The starting design is an 88-residue minibinder that lays its first and third helices against the regulatory protein RecX from an unclassified Acidobacteriota bacterium.

Target sequence: MPRESAYLDGLRLLGRRELSVAGLRARLIDREHPPDDVDAAIAHLVETGALDDARVARAHARTATKVKGRGRLRVARELQMMGIAKEVAAEALGEVFGDLDERAMIARALQKKLRGRPRIASPAEHARLYQFLMRQGFSPAGIVAALRTLGGRADSIE

Starting binder sequence: DDEDDDEDEDEEEARRFSRPRKLRIIEEVFGSEPGSEEVRRLRRLLRDLSERSDRADRRDDEELDREIDALLEEVLEYALERERNRDD

Backbone model:
Amino acid sequence: MPRESAYLDGLRLLGRRELSVAGLRARLIDREHPPDDVDAAIAHLVETGALDDARVARAHARTATKVKGRGRLRVARELQMMGIAKEVAAEALGEVFGDLDERAMIARALQKKLRGRPRIASPAEHARLYQFLMRQGFSPAGIVAALRTLGGRADSIE
Amino acid sequence: DDEDDDEDEDEEEARRFSRPRKLRIIEEVFGSEPGSEEVRRLRRLLRDLSERSDRADRRDDEELDREIDALLEEVLEYALERERNRDD
């Protein structure tokens, strides 16, 4: 039985999930399609709109923020790992994060992490929360401000 | 603690954008030449499913999802048969 073309195989893979150009290229190469056929298939799929890295980037950024509550820095790293070009990623990030309130997002992440406790109990917990918020991709300035507002340092501020 | 986030993200993307993606692929297969009676039947079904998709609650119509999946599979099989029957 002859193999299906790289183009048709690409359509089949895209029917199962949304993929970036880099993601589809890697999969088609792994399925042993010749590189020239893969390039031609990708060019055709981009031309018709079946592949669209800008669409992928925007969808990923919206999901990462709306559902997972991730900050801009983490989403930028995730887009890079998906193989999306820096310029495309920057436009998607600007579009999704341009109207978001980072302070509110950090507050929600802290409320979720500290559920059941109204205050930070210790310097060790403060450090742990700082590291957690950094891993989520929030700005250092925003994290410092949020932890100062929440923390019990009002009594001993230097 | 948060090691499972990437798996949840993939599942949510599949759930949220599956209908538009699948309909786009079906239309791509039909985007070239007009065809036989079979292609005309598939186009009518595509039009019906697209209209229902525009009106449906995006998450709560499993029958619509099954019909779109069935059409997608049928259309891809048609395209595969067309490739295999190509004369050299």
């Amino acid at each position: 039985m002859p193999r299906e073309s790289a183009y048709l195989d690409g359509l089949r893979l895209l029917g199962r999930r949304e993929l970036s150009v880099a993601g589809l290229r890697a999969r088609l190469i792994d399925r042993e399609h010749p590189p020239d056929d893969v390039d031609a298939a990708i060019a055709h799929l981009v031309e018709t709109g079946a592949l669209d890295d800008a669409r992928v980037a925007r969808a990923h950024a919206r999901t990462a923020t709306k559902v997972k509550g991730r900050g801009r820095l983490r989403v930028a790293r995730e887009l890079q790992m998906m193989g999306i070009a820096k310029e495309v990623a920057a436009e998607a990030l600007g579009e999704v994060f341009g109207d978001l309130d980072e302070r509110a997002m950090i507050a929600r992440a802290l409320q979720k992490k500290l559920r059941g406790r109204p205050r930070i109990a210790s310097p060790a917990e403060h450090a742990r929360l700082y590291q957690f918020l950094m891993r989520q991709g929030f700005s250092p300035a925003g994290i410092v401000a949020a932890l100062r507002t929440l923390g019990g340092r009002a009594d001993s501020i230097e | 603690d948060d090691e499972d986030d990437d798996e949840d993200e993939d599942e949510e993307e599949a759930r949220r954008f599956s209908r538009p993606r699948k309909l786009r692929i079906i239309e791509e297969v039909f985007g070239s030449e007009p065809g036989s009676e079979e292609v005309r039947r598939l186009r009518r079904l595509l039009r019906d499913l697209s209209e229902r998709s525009d009106r449906a609650d995006r998450r709560d119509d499993e029958e619509l999802d099954r019909e779109i999946d069935a059409l997608l599979e049928e259309v891809l099989e048609y395209a595969l048969e067309r490739e295999r029957n190509r004369d050299d």

Nothing here is measured: every structure and every effect on binding is a computed prediction.

On binder helix 1, I25 rests against the target's L11 and L14, and E28 hydrogen-bonds to target Y7 and T48. Binder R21 hydrogen-bonds to the backbone of target L14, G15 and R16, while binder R24 forms a salt bridge with target E18. From helix 3, L76, A79, L80 and E83 line up along the target's L8 and R12. Near the binder's acidic N-terminus, D5 and E9 pair with target R74 and R70.

Each step makes substitutions in the working design, meaning the best design so far, and is compared with it.

## Step 1: E13D and I25M

The predicted effect of E13D with I25M on binding is strongly unfavorable. Binder E13 has no lasting contact with the target, whereas I25 sits against target L11 and L14. The variant cannot be placed reliably, so its contacts are unknown. A long, flexible methionine may suit that leucine patch poorly, but this step cannot separate the two substitutions.

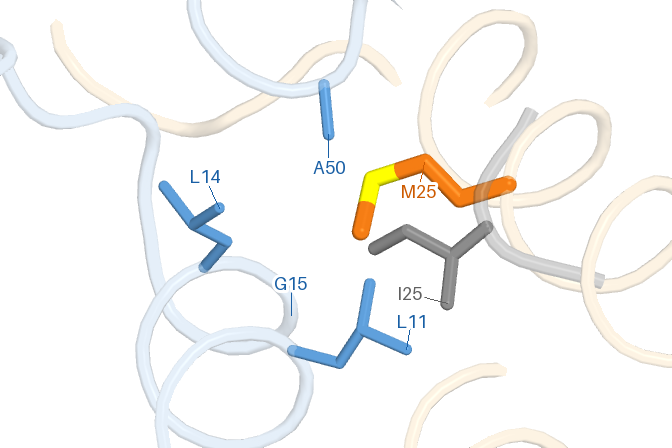
I25M beside target L11, L14, G15 and A50, with the old side chain gray, the new one orange and target residues blue. In every panel, a dashed line is a polar contact in that particular model; the description keeps to bonds found in a majority of the models.

## Step 2: E12W and E83L

The E12W, E83L variant is predicted to lose much of its affinity. Binder E12 touches target T63, and E83 hydrogen-bonds to target S5, including its backbone, while leaning on L8. No dependable complex emerges for the variant. Leucine cannot make those hydrogen bonds and tryptophan adds considerable bulk, so either could be responsible.

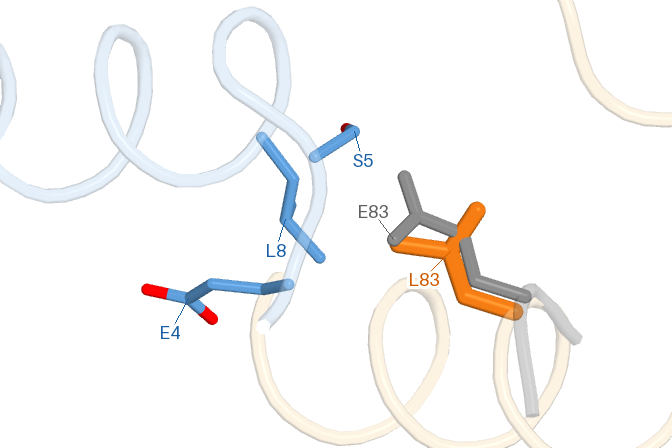
E83L laid onto the earlier design's pose, with target E4, S5 and L8.

## Step 3: I25V

Predicted affinity after I25V is greatly improved. Valine keeps isoleucine's branched, hydrophobic character with one carbon fewer, and it meets the same target residues, L11 and L14. The binder shifts, however: its D10 gains a salt bridge with target K68, and its E13 reaches target T63. The smaller side chain plausibly lets helix 1 settle into a better position. I25V is carried forward into the working design.

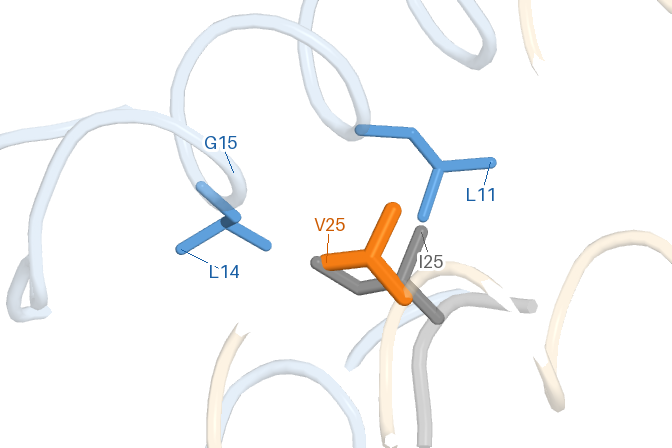
I25V with target L11, L14 and G15.

## Step 4: L72F

Modelled binding after L72F is much weaker. On binder helix 3, L72 only grazes target G15. The phenylalanine lies against both G15 and R12, and binder K22 also comes into contact with G15. These added contacts do not explain the loss, and they show that touching more of the target need not make a better design.

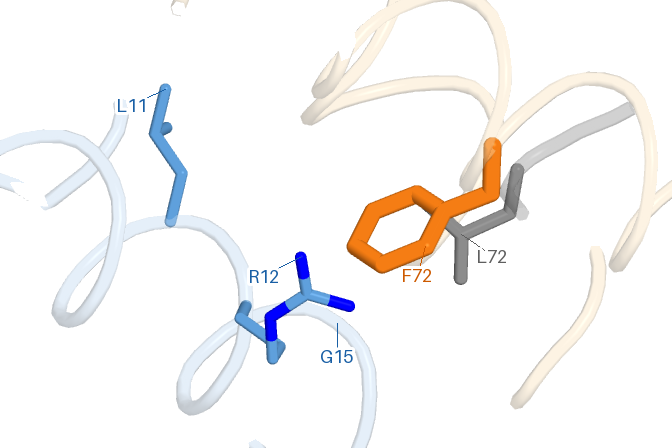
L72F with target L11, R12 and G15.

## Step 5: L80W

Introducing L80W is expected to lower affinity sharply. Binder L80, on helix 3, makes a leucine-to-leucine contact with target L8. With tryptophan there, the binder's position becomes uncertain. The likely reason is that the broad, rigid indole ring does not fit a space suited to leucine.

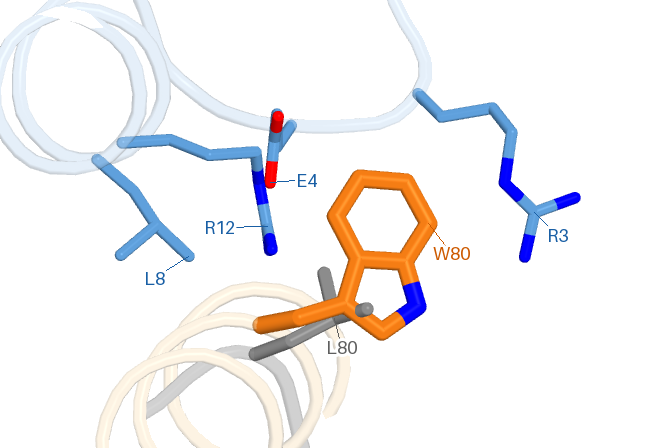
L80W laid onto the earlier design's pose, with target R3, E4, L8 and R12.

## Step 6: V39A and L72F

Following V39A and L72F, the binder is predicted to hold the target far less tightly. Position 39, on helix 2, makes no stable target contact as either valine or alanine. F72 again meets target R12 and G15, and binder K22 again meets G15. Since L72F alone gives a similar result, it probably accounts for the loss, and V39A offers no rescue.

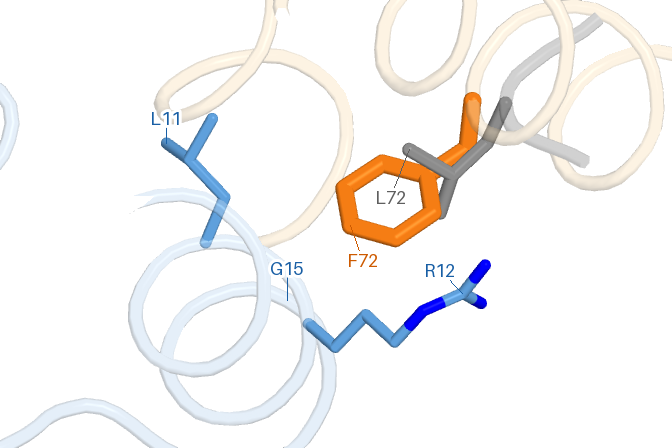
L72F, here made together with V39A, with target L11, R12 and G15.

## Step 7: E9G and A79K

The computed effect of E9G with A79K on binding is highly unfavorable. In the working design, binder E9 lies against target K68, which glycine scarcely reaches. Lysine at 79 keeps alanine's contact with target L8. Elsewhere, binder D6 loses its salt bridge with target R70, binder D2 gains one with K113, and binder L72 moves against G15.

Glycine may loosen helix 1, and lysine brings a positive charge to a hydrophobic spot on a basic target. Either is a plausible cost.

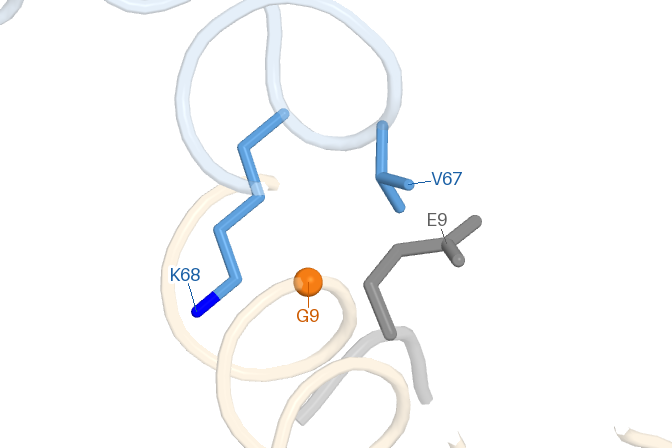
E9G with target V67 and K68.

## Step 8: V25M

The V25M variant suffers a large predicted loss of affinity. Valine's contact with target L11 and L14 gives way to a complex too uncertain to interpret. This time methionine is the only change, which supports the suspicion from step 1. Valine fares better here than isoleucine, and far better than methionine, suggesting that the patch prefers a short, branched side chain.

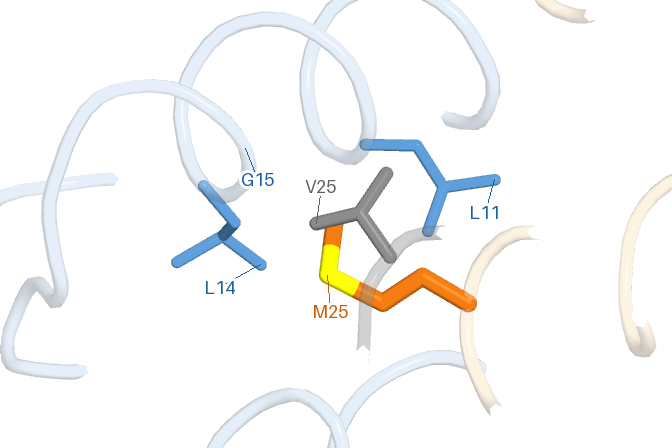
V25M with target L11, L14 and G15.

## Step 9: R84Q

Computed affinity after R84Q is essentially unchanged. Arginine and glutamine both just brush target R3 from binder helix 3, so the charge at this peripheral position seems to matter little. Binder L72 gains contact with target G15, and the salt bridge from binder D6 to target R70 disappears. Both shifts also occur in step 7, so they are unlikely to explain that loss by themselves. The working design keeps R84.

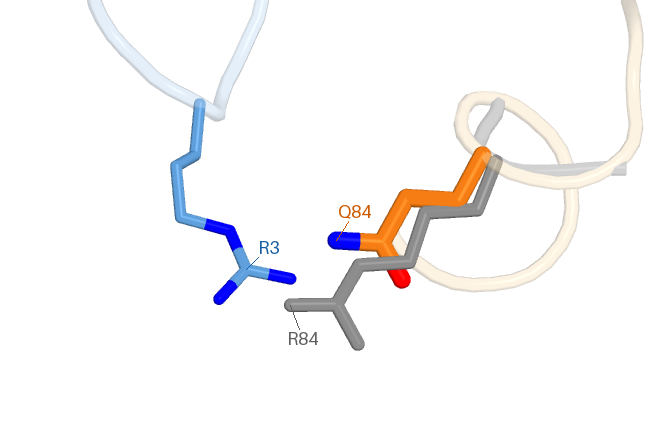
R84Q with target R3.

## Step 10: F17R and E83L

Binding after F17R and E83L is predicted to be far weaker. Binder F17 is only lightly in touch with target T63, while E83 supplies the hydrogen bonds to target S5. The variant finds no convincing placement. Both variants containing E83L fare badly, which hints that those bonds matter, but each carries a second substitution. Here the new arginine could also be repelled by the basic target.

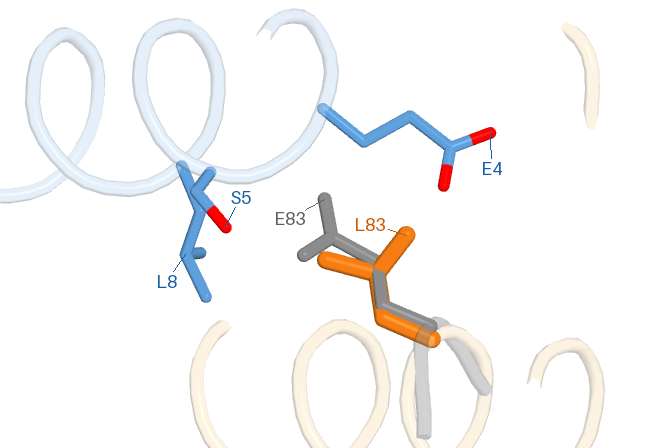
E83L with target E4, S5 and L8.

## Step 11: K22E and A79M

Introducing K22E and A79M lowers the modelled affinity substantially. Binder K22 skims target G15, and A79 sits against target L8. The variant's contacts cannot be read with confidence. As in step 7, a long side chain replaces A79, so space beside L8 may be limited. The charge reversal at 22 remains an equally possible cause.

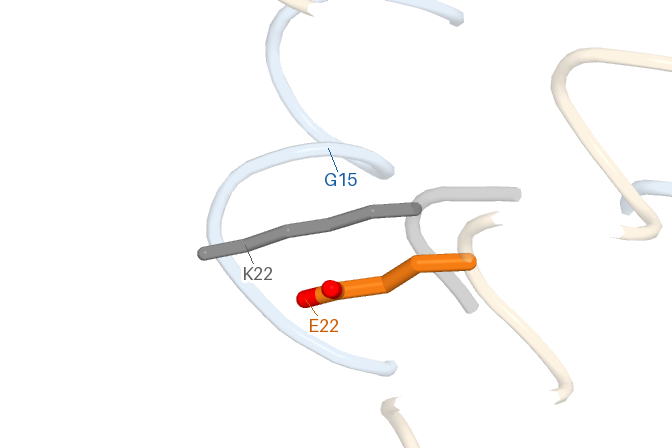
K22E laid onto the earlier design's pose, with target G15.

## Step 12: F17L and R24D

With F17L and R24D, the binder is expected to bind much less tightly. Binder F17 has only its faint contact with target T63. Binder R24 forms a salt bridge with target E18 and lies against R55 despite their like charges. No reliable arrangement is found for the variant. Aspartate would turn attraction to E18 into repulsion, a reasonable explanation, although F17L may contribute.

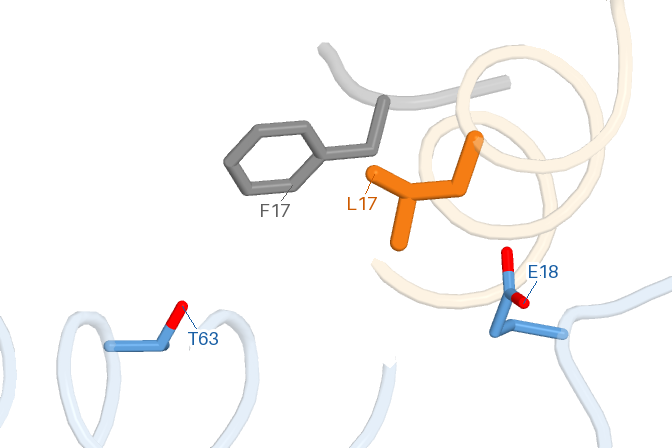
F17L laid onto the earlier design's pose, with target E18 and T63.

## Step 13: D2M and R21Q

The predicted effect of D2M with R21Q on binding is severely unfavorable. Binder D2, in the N-terminal loop, makes only glancing contact with target K113 and F132. Binder R21 hydrogen-bonds to the backbone of target L14 and G15 and lies along R17 and E18. The variant has no well-defined position on the target.

R21 sits where a target helix ends, and exposed backbone carbonyls at such sites welcome a positive hydrogen-bond donor. The shorter, neutral glutamine is therefore the likelier cause, though it is not tried alone.

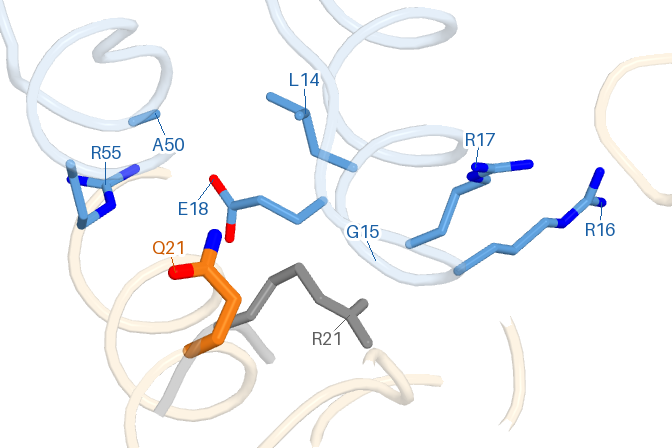
R21Q laid onto the earlier design's pose, with target L14, G15, R16, R17, E18, A50 and R55.

## Step 14: E28S and S32A

The E28S, S32A variant gains predicted affinity. Binder E28 hydrogen-bonds to target Y7 and T48 and touches L11. Serine gives up those bonds and nestles against T48 and A50. Position 32, in a loop, has no persistent target contact before or after.

Binder V29 and L76 now reach target L11, and binder D6 gains a salt bridge with R74. Meanwhile binder A79 leaves target L8, and E83 loses its bond to the S5 backbone. Removing a long, charged side chain may let hydrophobic groups close around L11, but the credit belongs to the pair. Both substitutions join the working design.

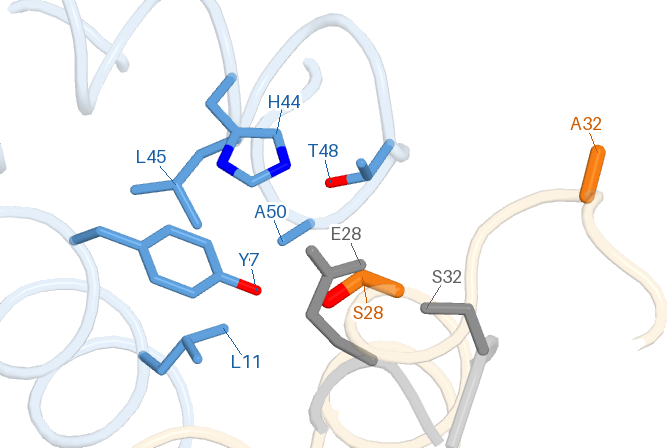
E28S and S32A with target Y7, L11, H44, L45, T48 and A50.

## Step 15: V29L and E73D

Expected affinity after V29L and E73D is greatly reduced. Binder V29 rests on target L11, and binder E73 forms a salt bridge with target R12. The modelled complex becomes unreliable. Both changes look conservative, yet leucine may crowd L11 and aspartate may fall short of R12. Their effects cannot be told apart.

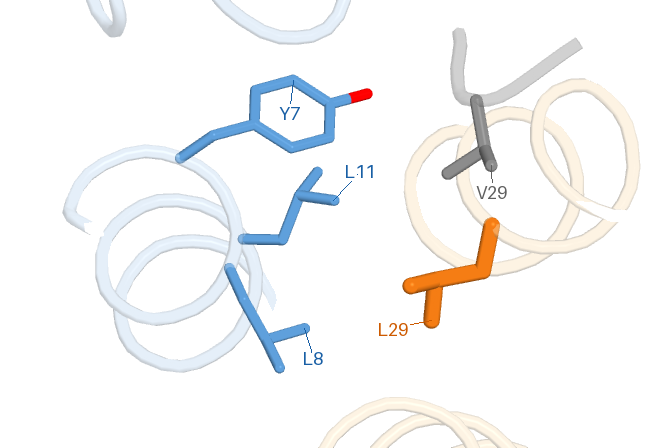
V29L with target Y7, L8 and L11.

## Step 16: R24Q

Predicted binding after R24Q is weaker. Glutamine loses arginine's salt bridge with target E18 and makes only marginal contact with T48, G49 and R55. Binder D6 also loses its bridge to target R74, and V25 its contact with L11. Together with step 12, this suggests that pairing with E18 outweighs any repulsion from R55 and helps seat helix 1.

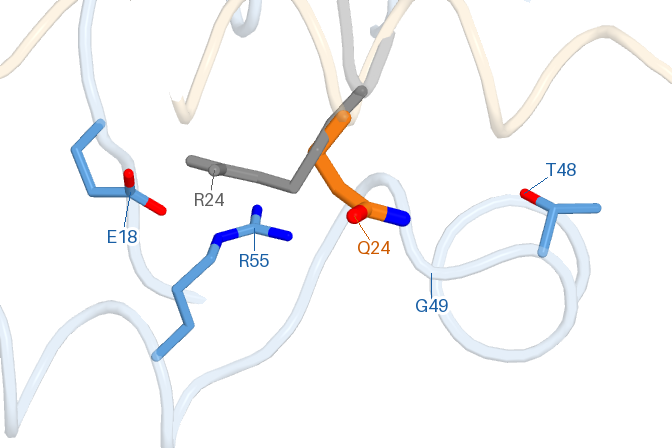
R24Q with target E18, T48, G49 and R55.

## What the target wants from a binder

The best design overall comes from step 14 and carries I25V, E28S and S32A. Its interface is modelled with confidence, and it is predicted to bind far better than the starting design.

Final binder sequence: DDEDDDEDEDEEEARRFSRPRKLRVIESVFGAEPGSEEVRRLRRLLRDLSERSDRADRRDDEELDREIDALLEEVLEYALERERNRDD

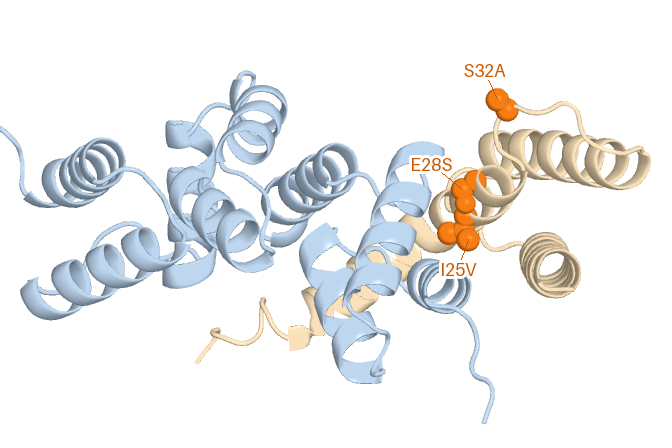
The whole final complex, with the target pale blue, the binder pale orange and the side chains that differ from the start as orange spheres.

The predictions favor modestly sized hydrophobic side chains over the target's L8, L11 and L14, supplied by binder V25, V29, L76 and L80. The clearest preferences are valine at 25 and leucine at 80. A small serine at 28, beside target T48 and A50, is favored in combination with alanine at 32.

Around this core, they favor keeping long polar side chains: binder R24 for target E18, R21 for the backbone from L14 to R16, E73 for R12, and E83 for S5. Of these, only R24 is changed in isolation. The acidic N-terminus complements a basic patch, with binder D6 pairing with target R70 and R74, and binder E9 lying against K68.

The things to avoid are methionine at 25, large aromatic rings at 72 or 80, and loss of the positive charge at 24. Longer side chains at 29 and 79 are suspect, on paired evidence only. On this surface, the predictions reward a close fit over added bulk.